Target, late expression factor 11 from Alphabaculovirus: MWLFKYGSHNINVYYLNQYYFFKSDEIKLLGSKIKNLHKYRTMRTILNEHEHIDVDHVLVYLNCFTDTEDIQNFILTKVYDVILNKKTY

Starting antibody Fv: VH: QVQLQESGAELMKPGASVKLSCKTSGYIFELYVMEWLKQRPGHGLEWVGEIFAFQDDTKYNEKFKGRATFTADTSSNMAYMQLSSLTTEDSAIYYCARREFTPLEGADYWGQGTSVTVSS VL: DIVMTQSPSSLSVSAGEKVTLSCKSSQSLYSSRYQKNLLAWYQQKPGQAPKLLIYGASYRYSGVPDRFTGSGSGTDFTLTISSVQAEDLAVYYCQNLVSYPFTFGAGTKLELK

This is the structural model for those sequences.
């Protein structure tokens, strides 16, 4: 597990069976200004149905908001470095 | 298990339209991009375009714009490509392939390909 | 459109040899948003669909043997196979993923002597 901090938020990355994932309940805490209500509700339904999601699903969720560009860039640069370097515990 | 199953071979006449299908399973269909690609025998790969069903977002290679149409049915996990005004130059194998939302990763799962033959 | 130029068009080598395949783009494939070069390599064996080998110019896709190495940046990229095996007989394609349309190179055909 890797912990990343962005502002007041914690972003945990989990690793099991050669798969990096995020917990949907933790990701739901990100973002506040909804860009498109229908897409947001659809994505919330998906997150409720899938306990674990990958980094690209996190980015799809964050793209439902107008106030998440900086955290998306943080994920794409800092969090992806951990995932792409494939270090195992 | 991620699977993409494409429709069967098509024998077409010039000027006709064809609709190819791609049945998916084993992943969250609408959260991945579906790519469509063309490969003529002895030729390389050509990008036809893509659809991201979650956003109803389509992108077309201008070479095919106006003739190619992508649709998706999220209730059945089906992607479709319709190609109209067929010519013999459209004879090829057509692939559906899935890609992550971000273009950092390429297309990681591919269908088996659908052969389209256009002859008079 | 970004033009992807692969060389050589074909290559015949003995098993165990090191090979280097070139892919050059007409524009930089570097993305400031992703801080990566958005270049993928694919392997296509006869009668099969392509398979992803390398993404982000240098990251091996899951299950790809470590004899395959992607490198390069900007407009110049290479795929290196450190010790060619019989199952590596295929056509290799590079693809631009930085801007639409996501164009491919014409491919390099790898044959064994």
């Amino acid at each position: 597990m890797w912990l990343f901090k962005y502002g007041s938020h914690n972003i945990n990355v989990y690793y099991l069976n050669q798969y990096y994932f995020f917990k949907s309940d933790e990701i739901k805490l990100l973002g506040s200004k909804i860009k498109n209500l229908h897409k947001y509700r659809t994505m919330r339904t998906i997150l409720n149905e899938h306990e674990h999601i990958d980094v690209d699903h996190v980015l799809v969720y964050l793209n439902c908001f107008t106030d998440t560009e900086d955290i998306q860039n943080f994920i794409l640069t800092k969090v992806y470095d951990v995932i792409l370097n494939k270090k195992t515990y | 298990q991620v699977q993409l199953q494409e429709s069967g071979a098509e024998l077409m006449k010039p000027g006709a339209s064809v609709k190819l299908s791609c049945k998916t399973s084993g992943y969250i269909f609408e959260l991945y991009v579906m790519e469509w690609l063309k490969q003529r025998p002895g030729h390389g790969l050509e990008w036809v375009g893509e659809i991201f069903a979650f956003q109803d977002d389509t992108k077309y290679n201008e070479k095919f714009k106006g003739r190619a149409t992508f649709t998706a049915d999220t209730s059945s996990n089906m992607a479709y490509m319709q190609l109209s005004s067929l010519t013999t130059e459209d004879s090829a194998i057509y692939y559906c392939a899935r890609r992550e939302f971000t273009p950092l990763e390429g297309a990681d799962y591919w269908g088996q390909g659908t052969s389209v033959t256009v002859s008079s | 459109d970004i033009v992807m130029t692969q060389s050589p068009s074909s290559l015949s080598v003995s098993a165990g040899e090191k090979v280097t395949l070139s892919c050059k783009s007409s524009q930089s494939l570097y993305s400031s948003r992703y801080q990566k070069n958005l270049l993928a390599w694919y392997q296509q064996k006869p009668g099969q669909a392509p398979k992803l080998l390398i993404y982000g110019a240098s990251y091996r896709y899951s299950g790809v043997p470590d004899r395959f190495t992607g490198s390069g940046s900007g407009t110049d990229f290479t795929l290196t196979i450190s010790s060619v095996q019989a199952e590596d007989l295929a056509v290799y394609y590079c693809q631009n993923l930085v801007s639409y349309p996501f164009t491919f190179g014409a491919g390099t055909k790898l044959e064994l002597k």

The site is mostly helical. Heavy chain (VH) loops cover the target from Lys39 to Cys64 and reach Tyr80, while the light chain (VL) lies along the stretch from Glu69 to Leu84. Numbering is sequential in each chain, and residues without a VH or VL label belong to the target.

All structures and mutation effects here are computed, not measured. Each variant is built on and compared with the baseline, the best design so far.

Problem: VL Tyr55, in the framework, rests against Leu84. What does VL tyrosine 55 to aspartate do?

Solution: It scores far below the baseline, with no reliable binding mode predicted. A short, charged side chain is probably a poor partner for leucine.

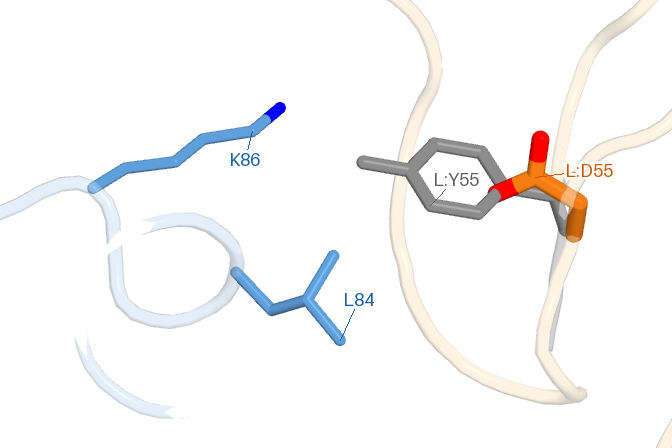
VL tyrosine 55 to aspartate, overlaid on the baseline pose near Leu84 and Lys86, with the old side chain gray, the new one orange and target residues blue. Each close-up shows one of several predicted models, with close polar atoms joined by dashes; the description keeps to bonds found in a majority of the models.

Problem: VH Leu104 touches Tyr80, and VL Tyr34 touches Leu76. How does VH leucine 104 to proline fare together with VL tyrosine 34 to alanine?

Solution: The pair underperforms badly in silico and leaves the placement uncertain. Proline may distort CDR-H3 and alanine removes a ring, so either could be responsible.

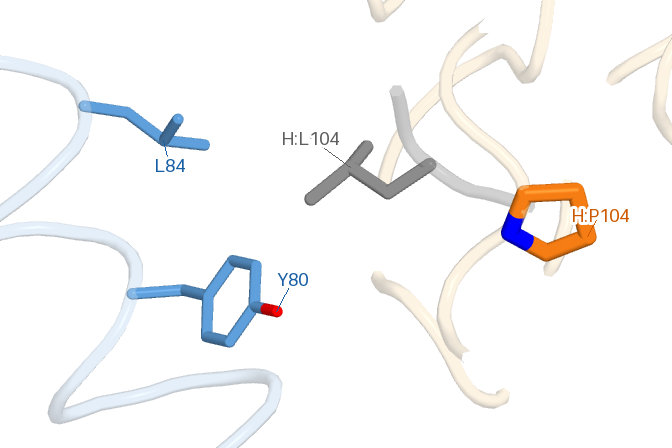
VH leucine 104 to proline, overlaid on the baseline pose beside Tyr80 and Leu84.

Problem: VH Glu30, in CDR-H1, leans on Ile46. What follows from VH glutamate 30 to methionine?

Solution: The variant comes out far behind in the prediction, without a dependable pose. Methionine would seem to suit isoleucine, so the contacts do not explain this.

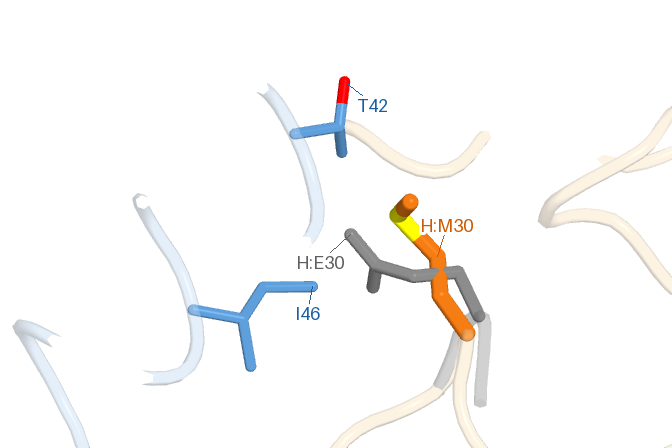
VH glutamate 30 to methionine, overlaid on the baseline pose near Thr42 and Ile46.

Problem: VH Phe54, in CDR-H2, nestles among Lys39, Thr42, Met43, Val60 and Cys64. What is the effect of VH phenylalanine 54 to valine?

Solution: It is predicted to be strongly deleterious, and no convincing complex emerges. Valine is hydrophobic but probably too short to span this patch.

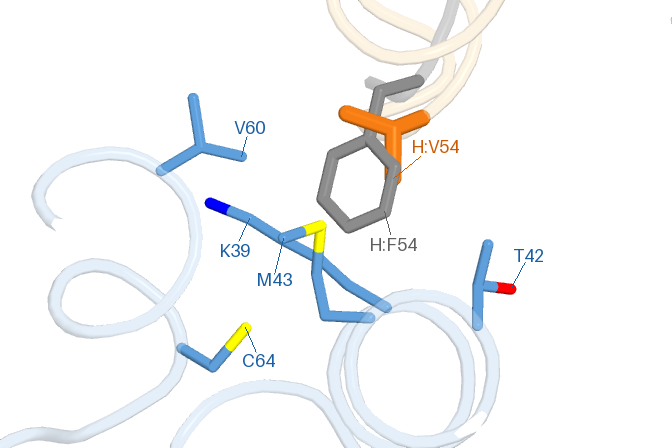
VH phenylalanine 54 to valine, with Lys39, Thr42, Met43, Val60 and Cys64.

Problem: VH Ile28 contacts Ile46 and His50. How does VH isoleucine 28 to valine compare?

Solution: It scores well below the baseline, and its pose is unreliable. Lost reach may contribute, though the contacts hardly explain so large an effect from one methylene group.

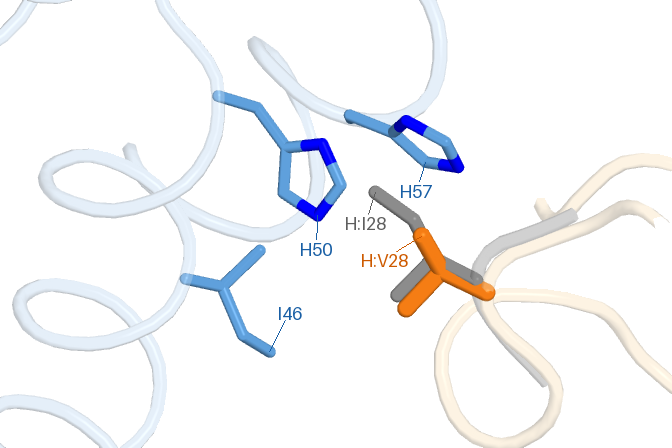
VH isoleucine 28 to valine, with Ile46, His50 and His57.

Problem: VH Phe101, in CDR-H3, covers Leu59 and Val60 and hydrogen-bonds through its backbone to Asp56. What if VH phenylalanine 101 to tryptophan joins VH phenylalanine 54 to glycine, at the patch around Met43?

Solution: The variant falls far behind in the prediction, with no trustworthy placement. Losing the VH Phe54 ring could suffice, as the valine variant suggests, so tryptophan cannot be judged separately.

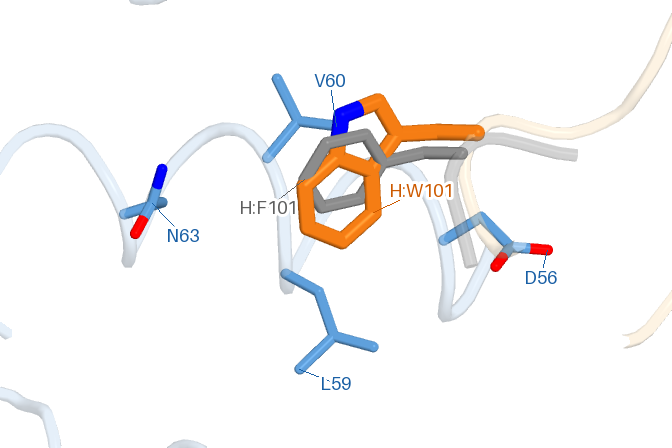
VH phenylalanine 101 to tryptophan, with Asp56, Leu59, Val60 and Asn63.

Problem: VL Arg33, in CDR-L1, forms a salt bridge with Glu69, hydrogen-bonds to Gln72 and touches Leu76. What does VL arginine 33 to glutamate bring?

Solution: It underperforms heavily in silico, and the docking becomes uncertain. The reversal likely turns attraction to Glu69 into repulsion.

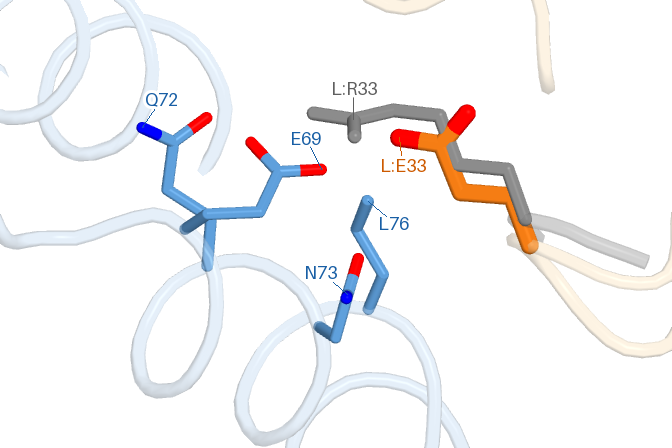
VL arginine 33 to glutamate, overlaid on the baseline pose by Glu69, Gln72, Asn73 and Leu76.

Problem: The VH Phe54 ring sits against Met43, Val60 and their neighbors. How does VH phenylalanine 54 to arginine fare?

Solution: This mutation is predicted to be severely deleterious, leaving no credible pose. Arginine has length but brings positive charge to a largely nonpolar patch beside Lys39, which seems to need both bulk and hydrophobicity.

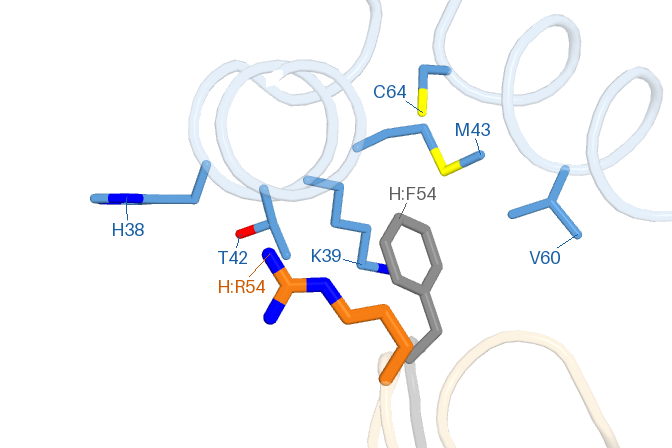
VH phenylalanine 54 to arginine, overlaid on the baseline pose among His38, Lys39, Thr42, Met43, Val60 and Cys64.

Problem: VH Tyr32 hydrogen-bonds to Asp54 and lies against His57, while VH Phe52 touches Val60. What comes of VH tyrosine 32 to leucine plus VH phenylalanine 52 to methionine?

Solution: Together they score far below the baseline, and the binding mode is unresolved. Flat aromatic surface may matter at either position or both.

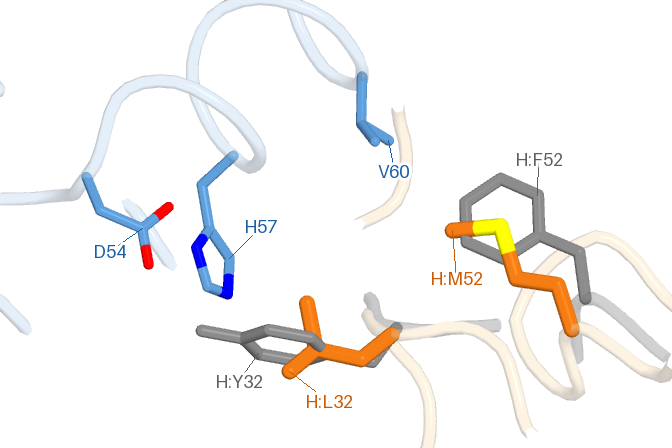
VH tyrosine 32 to leucine and VH phenylalanine 52 to methionine, with Asp54, His57 and Val60.

Problem: VH Tyr32 offers its hydroxyl to Asp54 and its ring to His57. What does VH tyrosine 32 to phenylalanine do?

Solution: It outperforms the baseline in silico and is carried forward. The hydrogen bond disappears while the His57 contact stays, suggesting that the ring is the useful part. The contacts do not show why losing the hydroxyl helps.

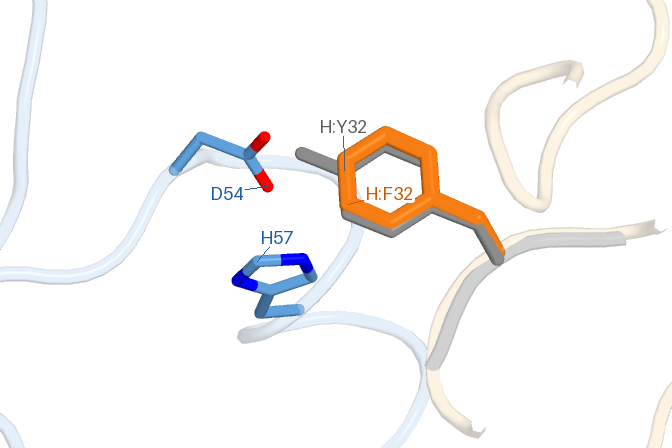
VH tyrosine 32 to phenylalanine, with Asp54 and His57.

Problem: VH Glu100, in CDR-H3, touches Asp56 and lies near Asp54, both negative like itself. What follows from VH glutamate 100 to lysine?

Solution: The variant comes out ahead in the prediction and becomes the baseline. The lysine keeps the Asp56 contact and forms a salt bridge with Asp54, plausibly replacing repulsion with attraction. Elsewhere, VH Phe101 reaches Asn63, and VL Lys36 loses its salt bridge with Asp81.

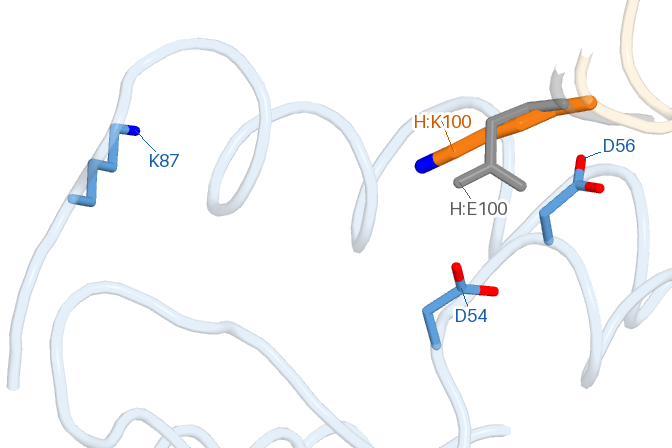
VH glutamate 100 to lysine, with Asp54, Asp56 and Lys87.

Problem: VH Phe101 now contacts Leu59, Val60 and Asn63, with its backbone bonded to Asp56. What is the effect of VH phenylalanine 101 to glycine?

Solution: It is predicted to be highly deleterious. Glycine only grazes Asp56, the VH Lys100 salt bridge is lost, and VH Phe52 leaves Val60. The side chain probably steadies the loop as well as covering the helix.

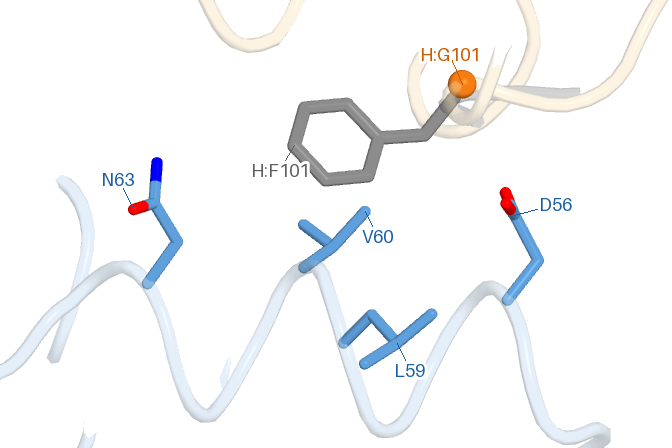
VH phenylalanine 101 to glycine, with Asp56, Leu59, Val60 and Asn63.

Problem: VH Leu31, in CDR-H1, fits among Met43, Ile46 and His57. How does VH leucine 31 to methionine compare?

Solution: It scores far below the baseline. Methionine keeps those partners and adds Val60, but VH Phe32 loses His57. The longer chain may disturb its neighbor, and extra contacts need not mean a better fit.

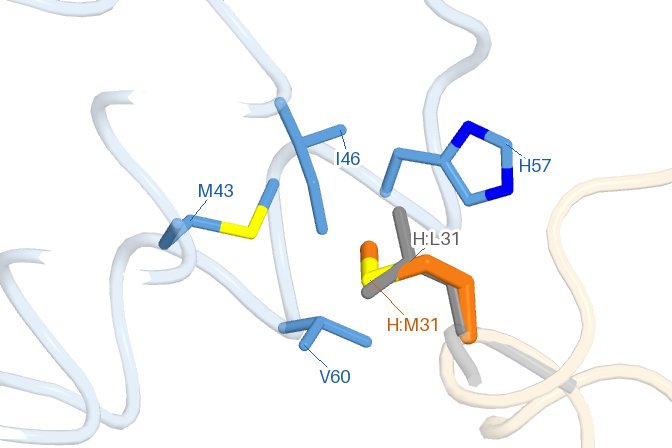
VH leucine 31 to methionine, with Met43, Ile46, His57 and Val60.

Problem: With VH Leu31 again starting against Met43, Ile46 and His57, what does VH leucine 31 to alanine do?

Solution: The variant underperforms by a wide margin in silico and has no dependable pose. A methyl group likely leaves this space unfilled.

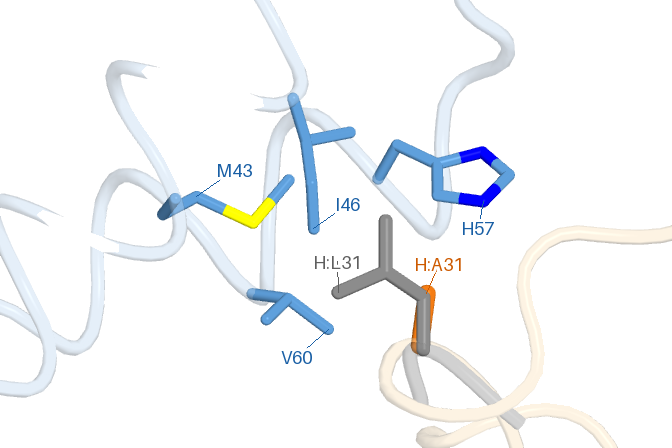
VH leucine 31 to alanine, with Met43, Ile46, His57 and Val60.

Problem: At that same spot between Met43, Ile46 and His57, what about VH leucine 31 to isoleucine?

Solution: It comes out behind in the prediction, though less so than methionine or alanine. Isoleucine touches His57 and Val60 but gives up Met43 and Ile46. Its size matches leucine's, so the position appears to select for shape.

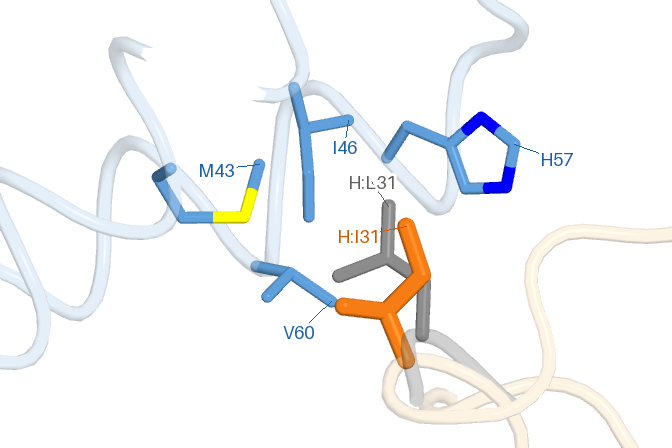
VH leucine 31 to isoleucine, with Met43, Ile46, His57 and Val60.

Problem: VH Phe101 meets Asp56, Leu59, Val60 and Asn63, and VL Tyr34 meets Leu76. What results from VH phenylalanine 101 to leucine with VL tyrosine 34 to leucine?

Solution: The pair scores below the baseline. VL Leu34 still touches Leu76, though VL Arg33 loses its hydrogen bond to Gln72. VH Leu101 retains only the backbone bond to Asp56. That lost packing is a plausible cause, but neither mutation is tested alone.

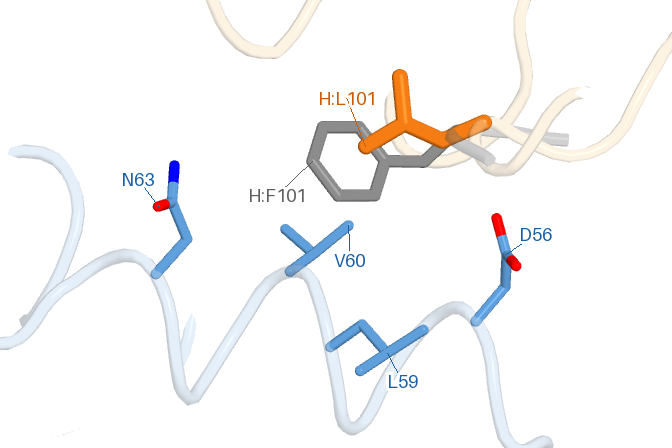
VH phenylalanine 101 to leucine, with Asp56, Leu59, Val60 and Asn63.

Problem: VH Phe101 lies over Leu59, Val60 and Asn63, whereas VH Glu105 has no steady target contact. How does VH phenylalanine 101 to tyrosine fare with VH glutamate 105 to tryptophan?

Solution: The combination is predicted to be beneficial, and both mutations are kept. VH Tyr101 preserves the backbone bond and packs against Asp56, Leu59 and Val60. VH Trp105 hydrogen-bonds to Asp56 and Tyr80 and rests against both, as well as Leu84. The added surface and the removal of an acid near Asp56 may help, but the credit cannot be divided.

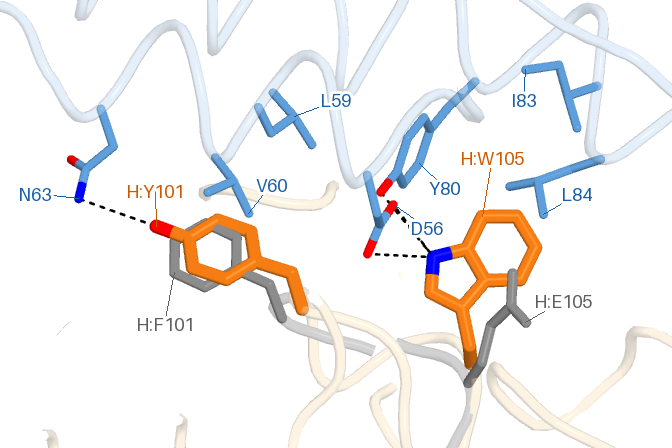
VH phenylalanine 101 to tyrosine and VH glutamate 105 to tryptophan, with Asp56, Leu59, Val60, Asn63, Tyr80, Ile83 and Leu84.

The best design overall carries VH Phe32, Lys100, Tyr101 and Trp105, and scores far above the start with a confidently predicted interface: VH: QVQLQESGAELMKPGASVKLSCKTSGYIFELFVMEWLKQRPGHGLEWVGEIFAFQDDTKYNEKFKGRATFTADTSSNMAYMQLSSLTTEDSAIYYCARRKYTPLWGADYWGQGTSVTVSS VL: DIVMTQSPSSLSVSAGEKVTLSCKSSQSLYSSRYQKNLLAWYQQKPGQAPKLLIYGASYRYSGVPDRFTGSGSGTDFTLTISSVQAEDLAVYYCQNLVSYPFTFGAGTKLELK

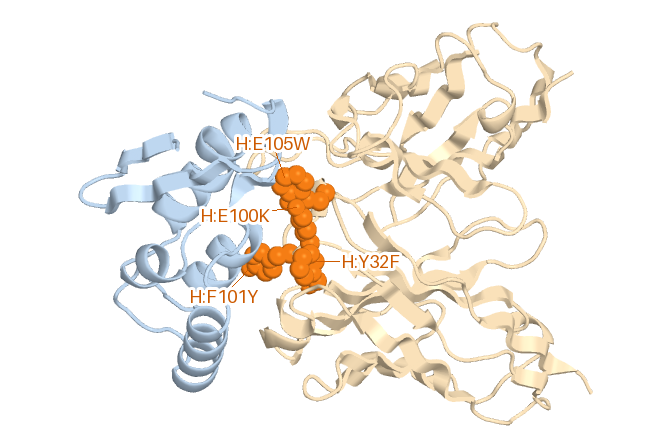
The final complex, with the target pale blue, the antibody pale orange and the mutated side chains as orange spheres.

Against this target, the predictions favor well-fitted hydrophobic side chains on the helices. They prefer phenylalanine at VH 54 for the patch around Met43 and Val60, leucine at VH 31 and isoleucine at VH 28 against Ile46, and phenylalanine at VH 32 against His57. Aromatic rings also suit VH 101 over Leu59 and Val60 and VL 55 on Leu84. Tryptophan at VH 105, tested only alongside VH Tyr101, reaches from Asp56 to Tyr80 and Leu84.

At the acidic spots, the predictions favor positive partners: VL Arg33 for Glu69 and VH Lys100 near Asp54 and Asp56, although the lysine's salt bridge is absent from the final model. Asp56 also takes hydrogen bonds from the backbone of VH 101 and 102.

The changes to avoid, by these predictions, are acids facing the target's acids, charges in place of the rings at VH 54 and VL 55, and shrinking or reshaping closely fitted side chains. VH Glu30 is also better retained than replaced with methionine, for reasons its contacts do not reveal.